# Side-chain replacements in a minibinder against a Centruroides phosphohydrolase

The target is diphosphoinositol polyphosphate phosphohydrolase 1-like, from Centruroides.

Target sequence: MVDYSRTFFDDGFRRRAACVCVRNEEEKEVLLVSSRKNENWWIIPGGGINLNEEPAVAATREVKEEAGVIGKLDRFLGIFENTKSCYRTFVYVLIVTEELSEWEDLKRIGRKRKWFHIKEAMEIIYKSHEKDYLKQLINSQNKL

Starting binder: SERERRRRERAAANERLIRGLSPEAQRKLRKLAEALATGRSVGVDTRGFSPEEHAAVEEVMRNN

Backbone model:
Amino acid sequence: MVDYSRTFFDDGFRRRAACVCVRNEEEKEVLLVSSRKNENWWIIPGGGINLNEEPAVAATREVKEEAGVIGKLDRFLGIFENTKSCYRTFVYVLIVTEELSEWEDLKRIGRKRKWFHIKEAMEIIYKSHEKDYLKQLINSQNKL
Amino acid sequence: SERERRRRERAAANERLIRGLSPEAQRKLRKLAEALATGRSVGVDTRGFSPEEHAAVEEVMRNN
């Protein structure tokens, strides 16, 4: 059984991983999940990196657990800080290839998932620092 | 100090890893390594990286 001990950067900030999950290579739609605190709040799926777990592995695990999706981990977007909550998140782009009908957080807490056009996602995302992930996604789409 | 010694060791390891990659990947990975060493946010664009270059990104993060 994996012990969920949190892992930390040298300065004490917690290490988290997340994916911006896109429907396909056009990257016009992103998948958000409902917050445990309030089902009307939409957030990027992600969570803590376990002891001895690589960030990419954690990102893939978290989106499967929280959003019930599997896909191709296409690229890395960067590291984003939430100074208020003292954590930094390694963020990837995952191109979804499978949406599971049952998944851990659906069963455990009734967590919902929903596709949003990226413009709408930018407006609806509850956690303001996660909008930076979407901004980086948009920048990454346009790079040569 | 011990913290500074570890930082230098990580930087050296990252440089050895990075040196054989494309110029674009080297620049981006050095930027990533710097951000990790200083505890800062960083946006990078790894679109188009080879499998070797994607693996190098993960190794830099493992070293830090």

All structures and binding outcomes here are computed predictions, not experimental measurements.

## M61->Y

With the starting binder as the template, M61->Y is predicted to be severely damaging. M61, in the binder's third helix, packs against target F76 and F90. The tyrosine variant cannot be placed reliably on the target, which suggests that this hydrophobic site accepts a flexible chain more readily than a bulky, rigid ring.

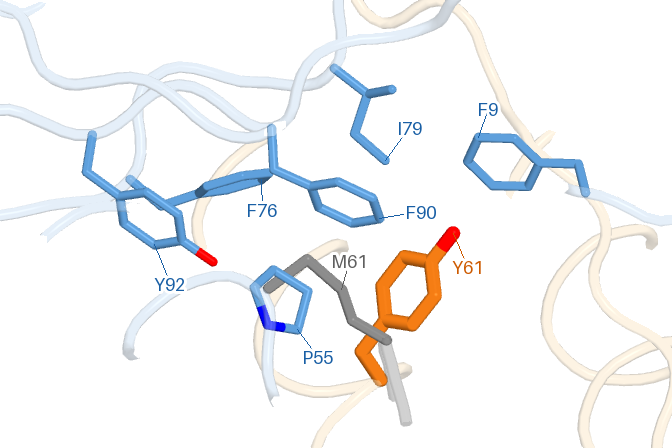
M61->Y near target F76, I79 and F90, with the old side chain gray, the new one orange and target residues blue. Only one of the repeated predictions is pictured each time, with dashes for its possible hydrogen bonds; only those that persist from model to model count as bonds in the text.

## V44->H

Predicted affinity falls sharply with V44->H. V44 lies in the loop between binder helices 2 and 3, where it touches target F76 and makes backbone hydrogen bonds to L77 and Q136. No dependable binding geometry emerges for histidine, whose larger, polar ring probably fits poorly so close to a target strand.

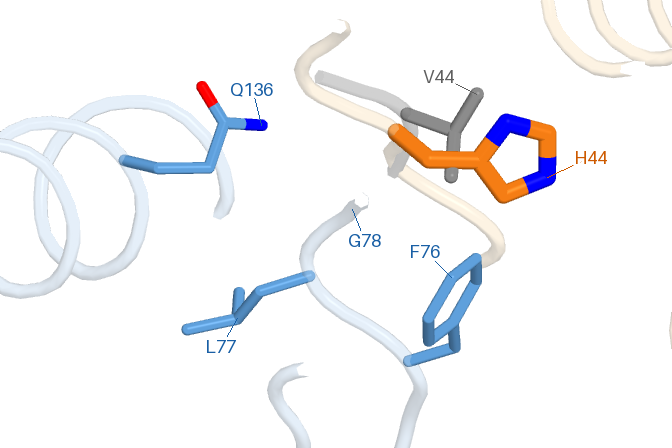
V44->H beside target F76, L77, G78 and Q136.

## R47->T

The loop variant R47->T ranks far lower. Although it sits near the like charge of target R75, the arginine forms a salt bridge with target E27, rests against R75 and Q141, and hydrogen-bonds to the S140 backbone. Threonine instead hydrogen-bonds to R75 and touches target L144, while binder V44 and H54 also lose contacts. A short, neutral side chain apparently cannot replace arginine's reach and charge.

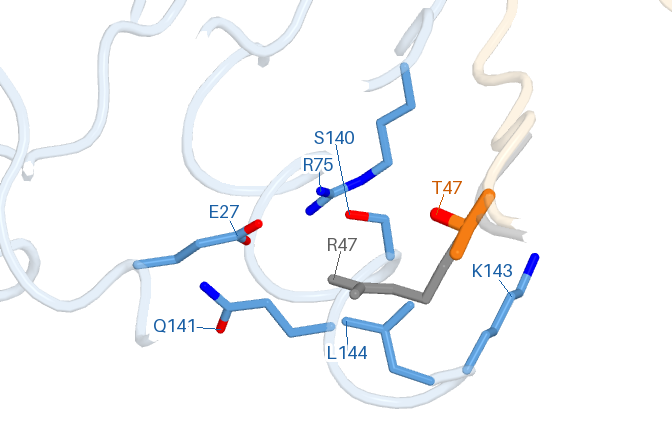
R47->T among target E27, R75, S140, Q141 and L144.

## R10->H, L36->V, R40->Q and E58->W

Together, R10->H, L36->V, R40->Q and E58->W are predicted to be very harmful, and the complex becomes uncertain. Binder R10 and R40 only graze the target in the template. More is at stake at L36, in helix 2, which packs against target I79 and F90, and at E58, in helix 3, which hydrogen-bonds to target Y92. Shortening the former or enlarging the latter could be costly, but the effects cannot be separated.

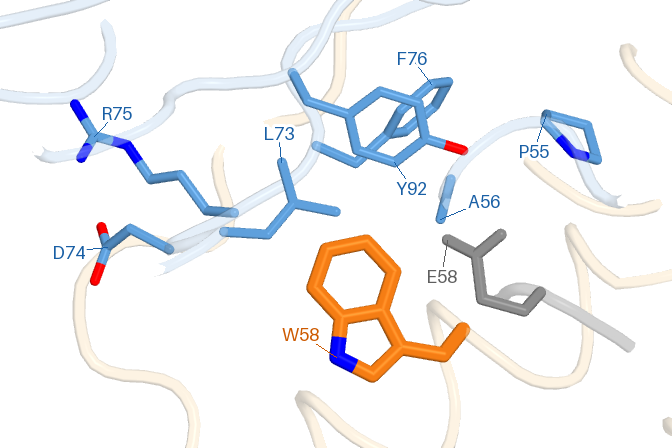
E58->W near target P55, A56, F76 and Y92.

## L29->I, E34->R, E52->A and E53->D

The combination of L29->I, E34->R, E52->A and E53->D is predicted to be tolerated, ranking about level with the template, which is retained. None of these positions in helices 2 and 3 contacts the target consistently, before or after, which may explain why even a charge reversal passes. Binder V44 and R47 lose hydrogen bonds to target Q136 and S140 without evident cost.

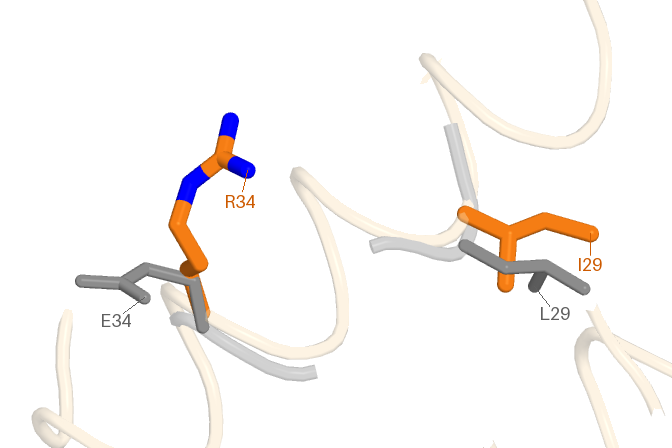
L29->I and E34->R, with no target residue close enough to be drawn.

## V42->L

Predicted affinity rises with V42->L, and this variant becomes the template. The loop residue keeps its backbone-to-backbone hydrogen bond with target I79. Its packing against I79 disappears, however, as does that of binder L32 and L36, and the bond from binder V44 to target Q136 is lost. The contacts do not explain the gain.

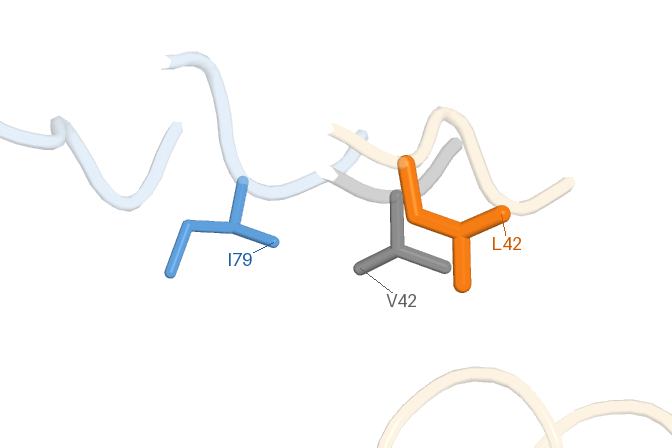
V42->L next to target I79.

## E58->H

E58->H ranks lower than the new template. Glutamate packs against target Y92 and hydrogen-bonds to it, whereas histidine only brushes Y92 and A56. A salt bridge between binder D45 and target K143 also goes. The imidazole can form hydrogen bonds, but seems unable to present a partner where the tyrosine needs one.

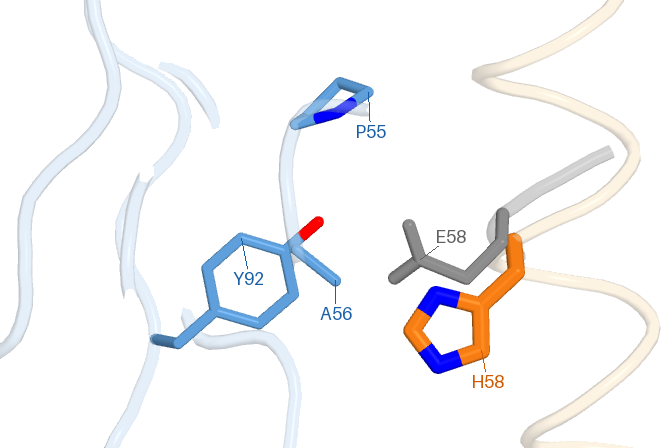
E58->H facing target P55, A56 and Y92.

## L36->G

L36->G is predicted to be highly damaging. Leucine covers target F90, while glycine makes no lasting contact, and new packing between binder M61 and target I79 does not make up the difference. The likely costs are an exposed hydrophobic patch and a less stable helix 2, since glycine favors helices poorly.

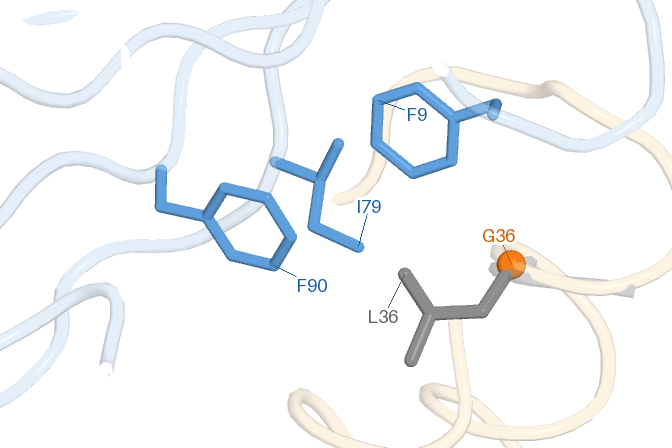
L36->G near target F9, I79 and F90.

## V44->N

Predicted affinity falls with V44->N, although the backbone hydrogen bond to target L77 survives. Binder L32 and L36 regain contact with target I79, and binder D45 switches its salt bridge from target K143 to R75. These shifts give no clear cause, but the result with histidine also points to a preference for a compact, nonpolar side chain here.

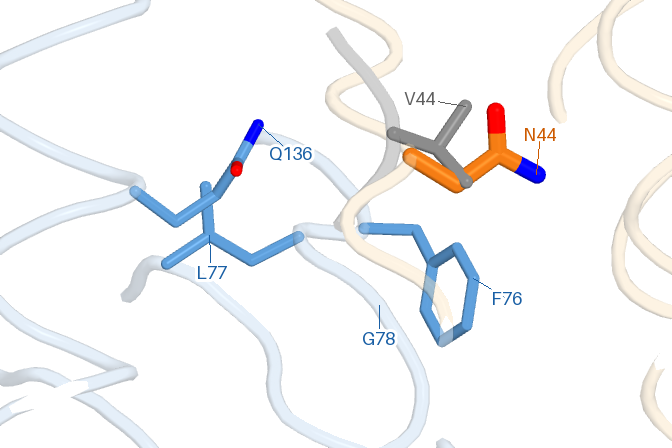
V44->N beside target F76, L77, G78 and Q136.

## M61->F

The M61->F variant ranks far below the template. Methionine's packing against target F76 and F90 gives way to a complex with no well-defined arrangement. Phenylalanine lacks tyrosine's hydroxyl yet fares badly too, so the bulk and rigidity of the ring are the likelier problem.

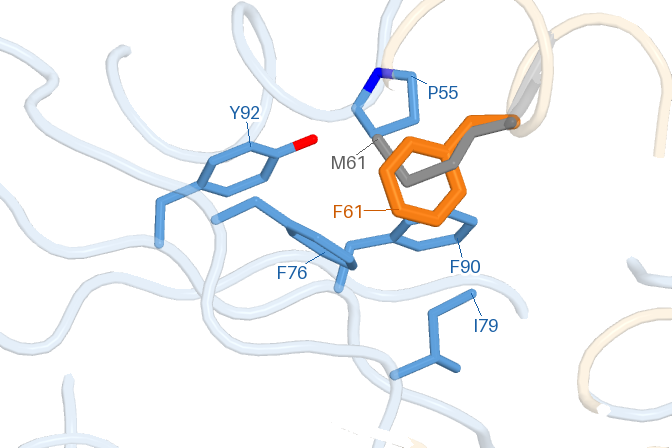
M61->F near target P55, F76, I79 and F90.

## S41->N, G43->S, H54->N and M61->L

Combining S41->N, G43->S, H54->N and M61->L lowers predicted affinity steeply. In the binder loop, N41 keeps serine's hydrogen bond to the target E81 backbone and adds packing on F80 and E81, while S43 presses against target Q136, which glycine only skims. In helix 3, N54 gives up histidine's contact with target R75, and L61 still meets F76 and F90 while also reaching P55 and R15.

Loop crowding or the lost R75 contact could be responsible, but this variant singles out no replacement.

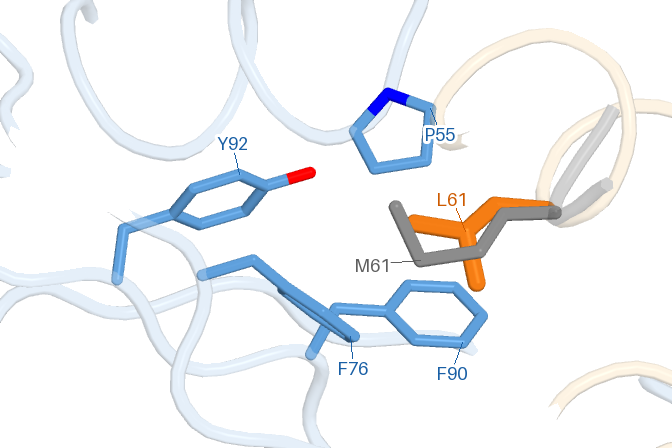
M61->L, one of the combined replacements, near target P55, F76, F90 and Y92.

## S41->Y

S41->Y is predicted to be strongly harmful. The small serine hydrogen-bonds to the backbone of target E81, and with tyrosine the binder finds no convincing placement. Both residues carry a hydroxyl, but tyrosine holds it at the far end of a large ring, probably too far out for this close approach.

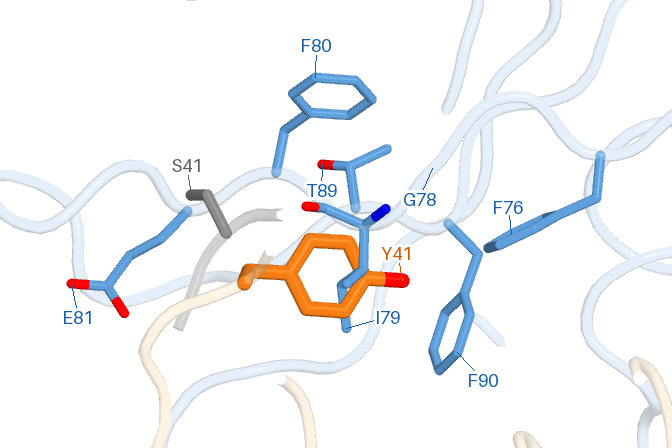
S41->Y laid onto the template's pose, near target I79, F80 and E81.

## T46->L

A large drop in predicted affinity follows T46->L. This loop threonine hydrogen-bonds to the backbone of target F76, whereas leucine merely packs against that residue. Binder D45 loses target S140 and K143, and binder H54 loses R75, although V44 recovers its bond to Q136. Hydrophobic contact seems a poor substitute for a polar anchor that may position the surrounding loop.

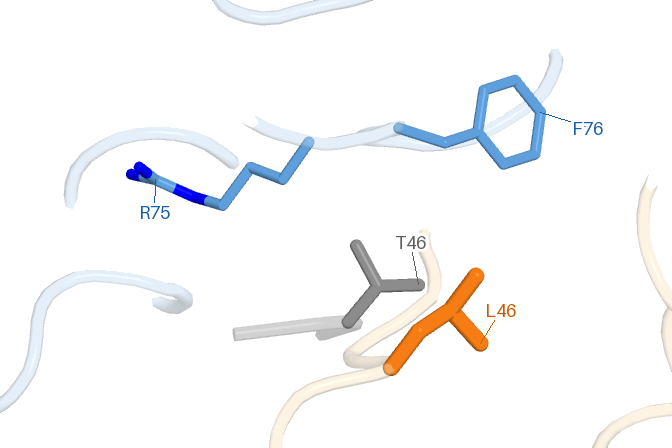
T46->L beside target R75 and F76.

## E58->D

E58->D ranks far lower despite preserving the charge. Aspartate is one methylene shorter and makes only glancing contact with target Y92 and A56, losing glutamate's hydrogen bond and packing with Y92. The return of the bond from binder V44 to target Q136 does not rescue it. As with histidine, the geometry of the polar group appears decisive.

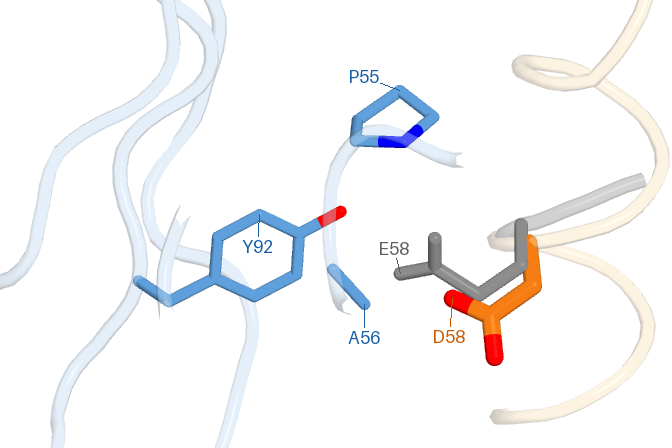
E58->D facing target P55, A56 and Y92.

## M61->L

On its own, M61->L is predicted to be advantageous, and it joins L42 in the template. Leucine packs against target F76 and F90 just as methionine does, so the contacts alone do not account for the gain. It may supply hydrophobic surface with less flexibility than methionine and less bulk than a ring. The earlier combination containing L61 therefore probably suffered from its other replacements.

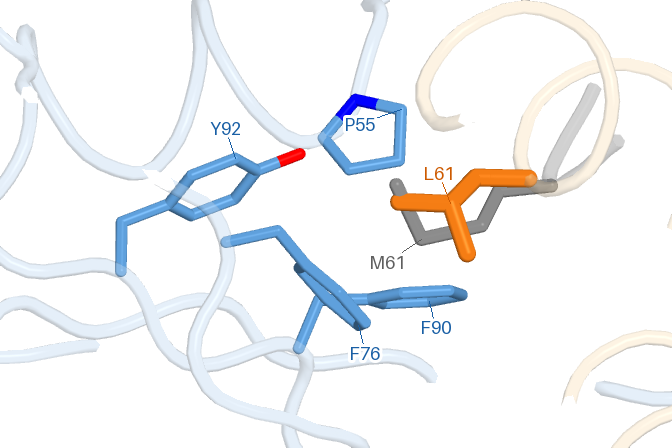
M61->L near target P55, F76, F90 and Y92.

## D45->N

D45->N is predicted to be harmless, with essentially no change in rank, and the template stays as it is. Asparagine preserves this loop position's packing on target S140 but forfeits the salt bridge to K143. Meanwhile, binder E24 and R47 gain contacts with target L144 and Q141, respectively. The negative charge appears dispensable, or its loss is offset.

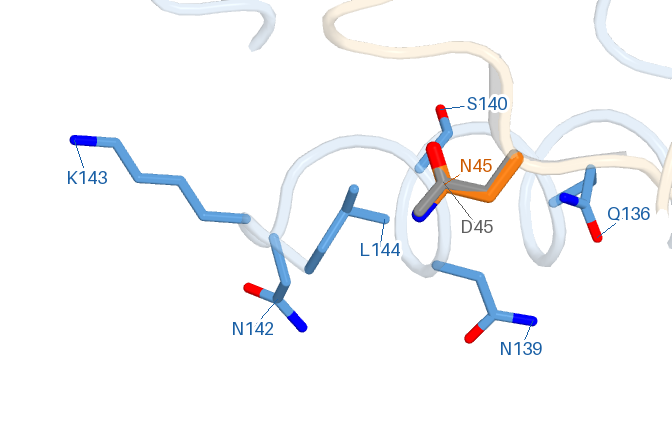
D45->N near target S140, N142, K143 and L144.

## S41->H

Predicted affinity falls greatly with S41->H. Histidine retains the hydrogen bond to the target E81 backbone and adds packing against F80 and D132, so no missing contact explains the result. Given the outcome with tyrosine, a plausible reading is that a large side chain strains the loop's fit against the strand.

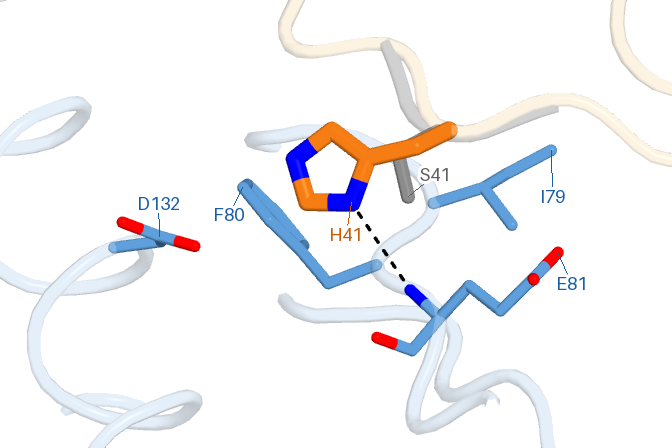
S41->H among target I79, F80, E81 and D132.

## R3->M, D45->N, L61->A and N64->S

The set R3->M, D45->N, L61->A and N64->S is predicted to be helpful and is carried forward. In helix 1, M3 packs against target D10, where arginine had no stable contact. N45 trades the salt bridge with target K143 for packing on L144 and a hydrogen bond to the N142 backbone, while still touching S140.

The smaller A61 keeps target F90 but lets go of F76, and nearby binder E58 gains contact with target A56. At the binder's C-terminus, S64 hydrogen-bonds to target R15, which asparagine scarcely reached. D45->N alone made little difference, and the gain cannot be assigned to any one replacement.

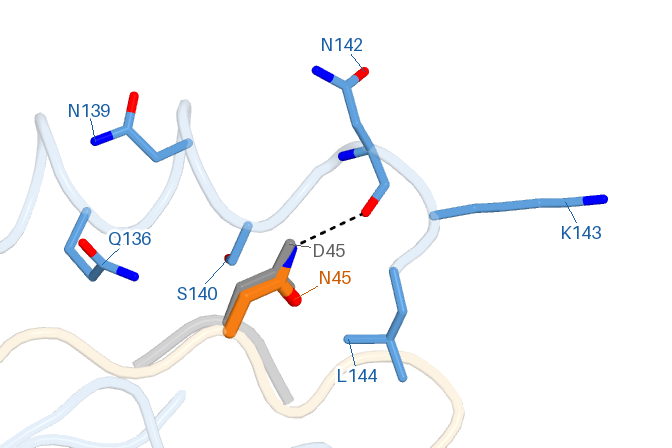
D45->N, one of the combined replacements, near target S140, N142, K143 and L144.

## The final design

This last variant is the best overall. It ranks far higher than the starting binder in predicted binding, and its interface is modelled with confidence. Relative to the start, it carries R3->M, V42->L, D45->N, M61->A and N64->S.

Final binder: SEMERRRRERAAANERLIRGLSPEAQRKLRKLAEALATGRSLGVNTRGFSPEEHAAVEEVARNS

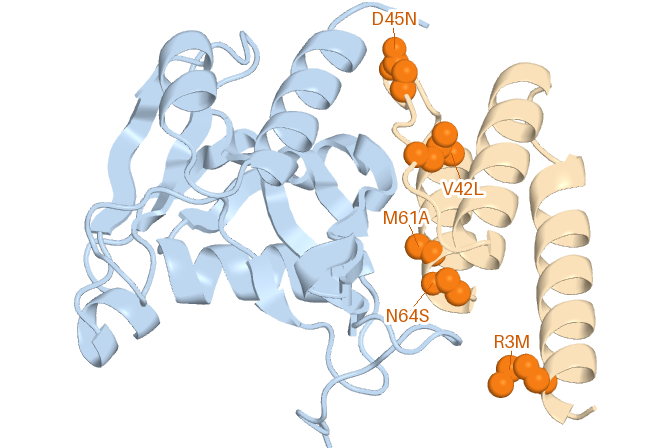
The final complex, with the target pale blue, the binder pale orange and side chains that differ from the start as orange spheres.

## What the target asks of a binder

The predictions favor a loop that follows the target strand from F76 to E81 closely. Binder L42 and V44 pair with the backbones of target I79 and L77, while S41 and T46 hydrogen-bond to those of E81 and F76. The preferred side chains are small hydroxyl-bearing ones at 41 and 46, leucine over valine at 42, and a compact nonpolar one at 44. Position 45 accepts aspartate or asparagine.

The target's hydrophobic patch of F76, I79 and F90 is best covered by aliphatic side chains, with binder L32, L36 and V57 all contributing in the final model. At binder position 61, leucine is favored over methionine, and alanine is compatible with the best combination.

Around that patch, the predictions favor long polar side chains, with binder R47 reaching target E27 and binder E58 reaching target Y92. In the final model, binder helix 1 also meets target D10 through M3, R7 and R10, and binder S64 meets target R15, though none of these contacts was tested alone.

The changes to avoid are rings at binder positions 41, 44 and 61, a polar residue at 44, glycine at 36, leucine at 46, and shorter substitutes for R47 or E58. Additional contacts do not by themselves improve predicted binding, and side-chain size and reach appear to be the better guide.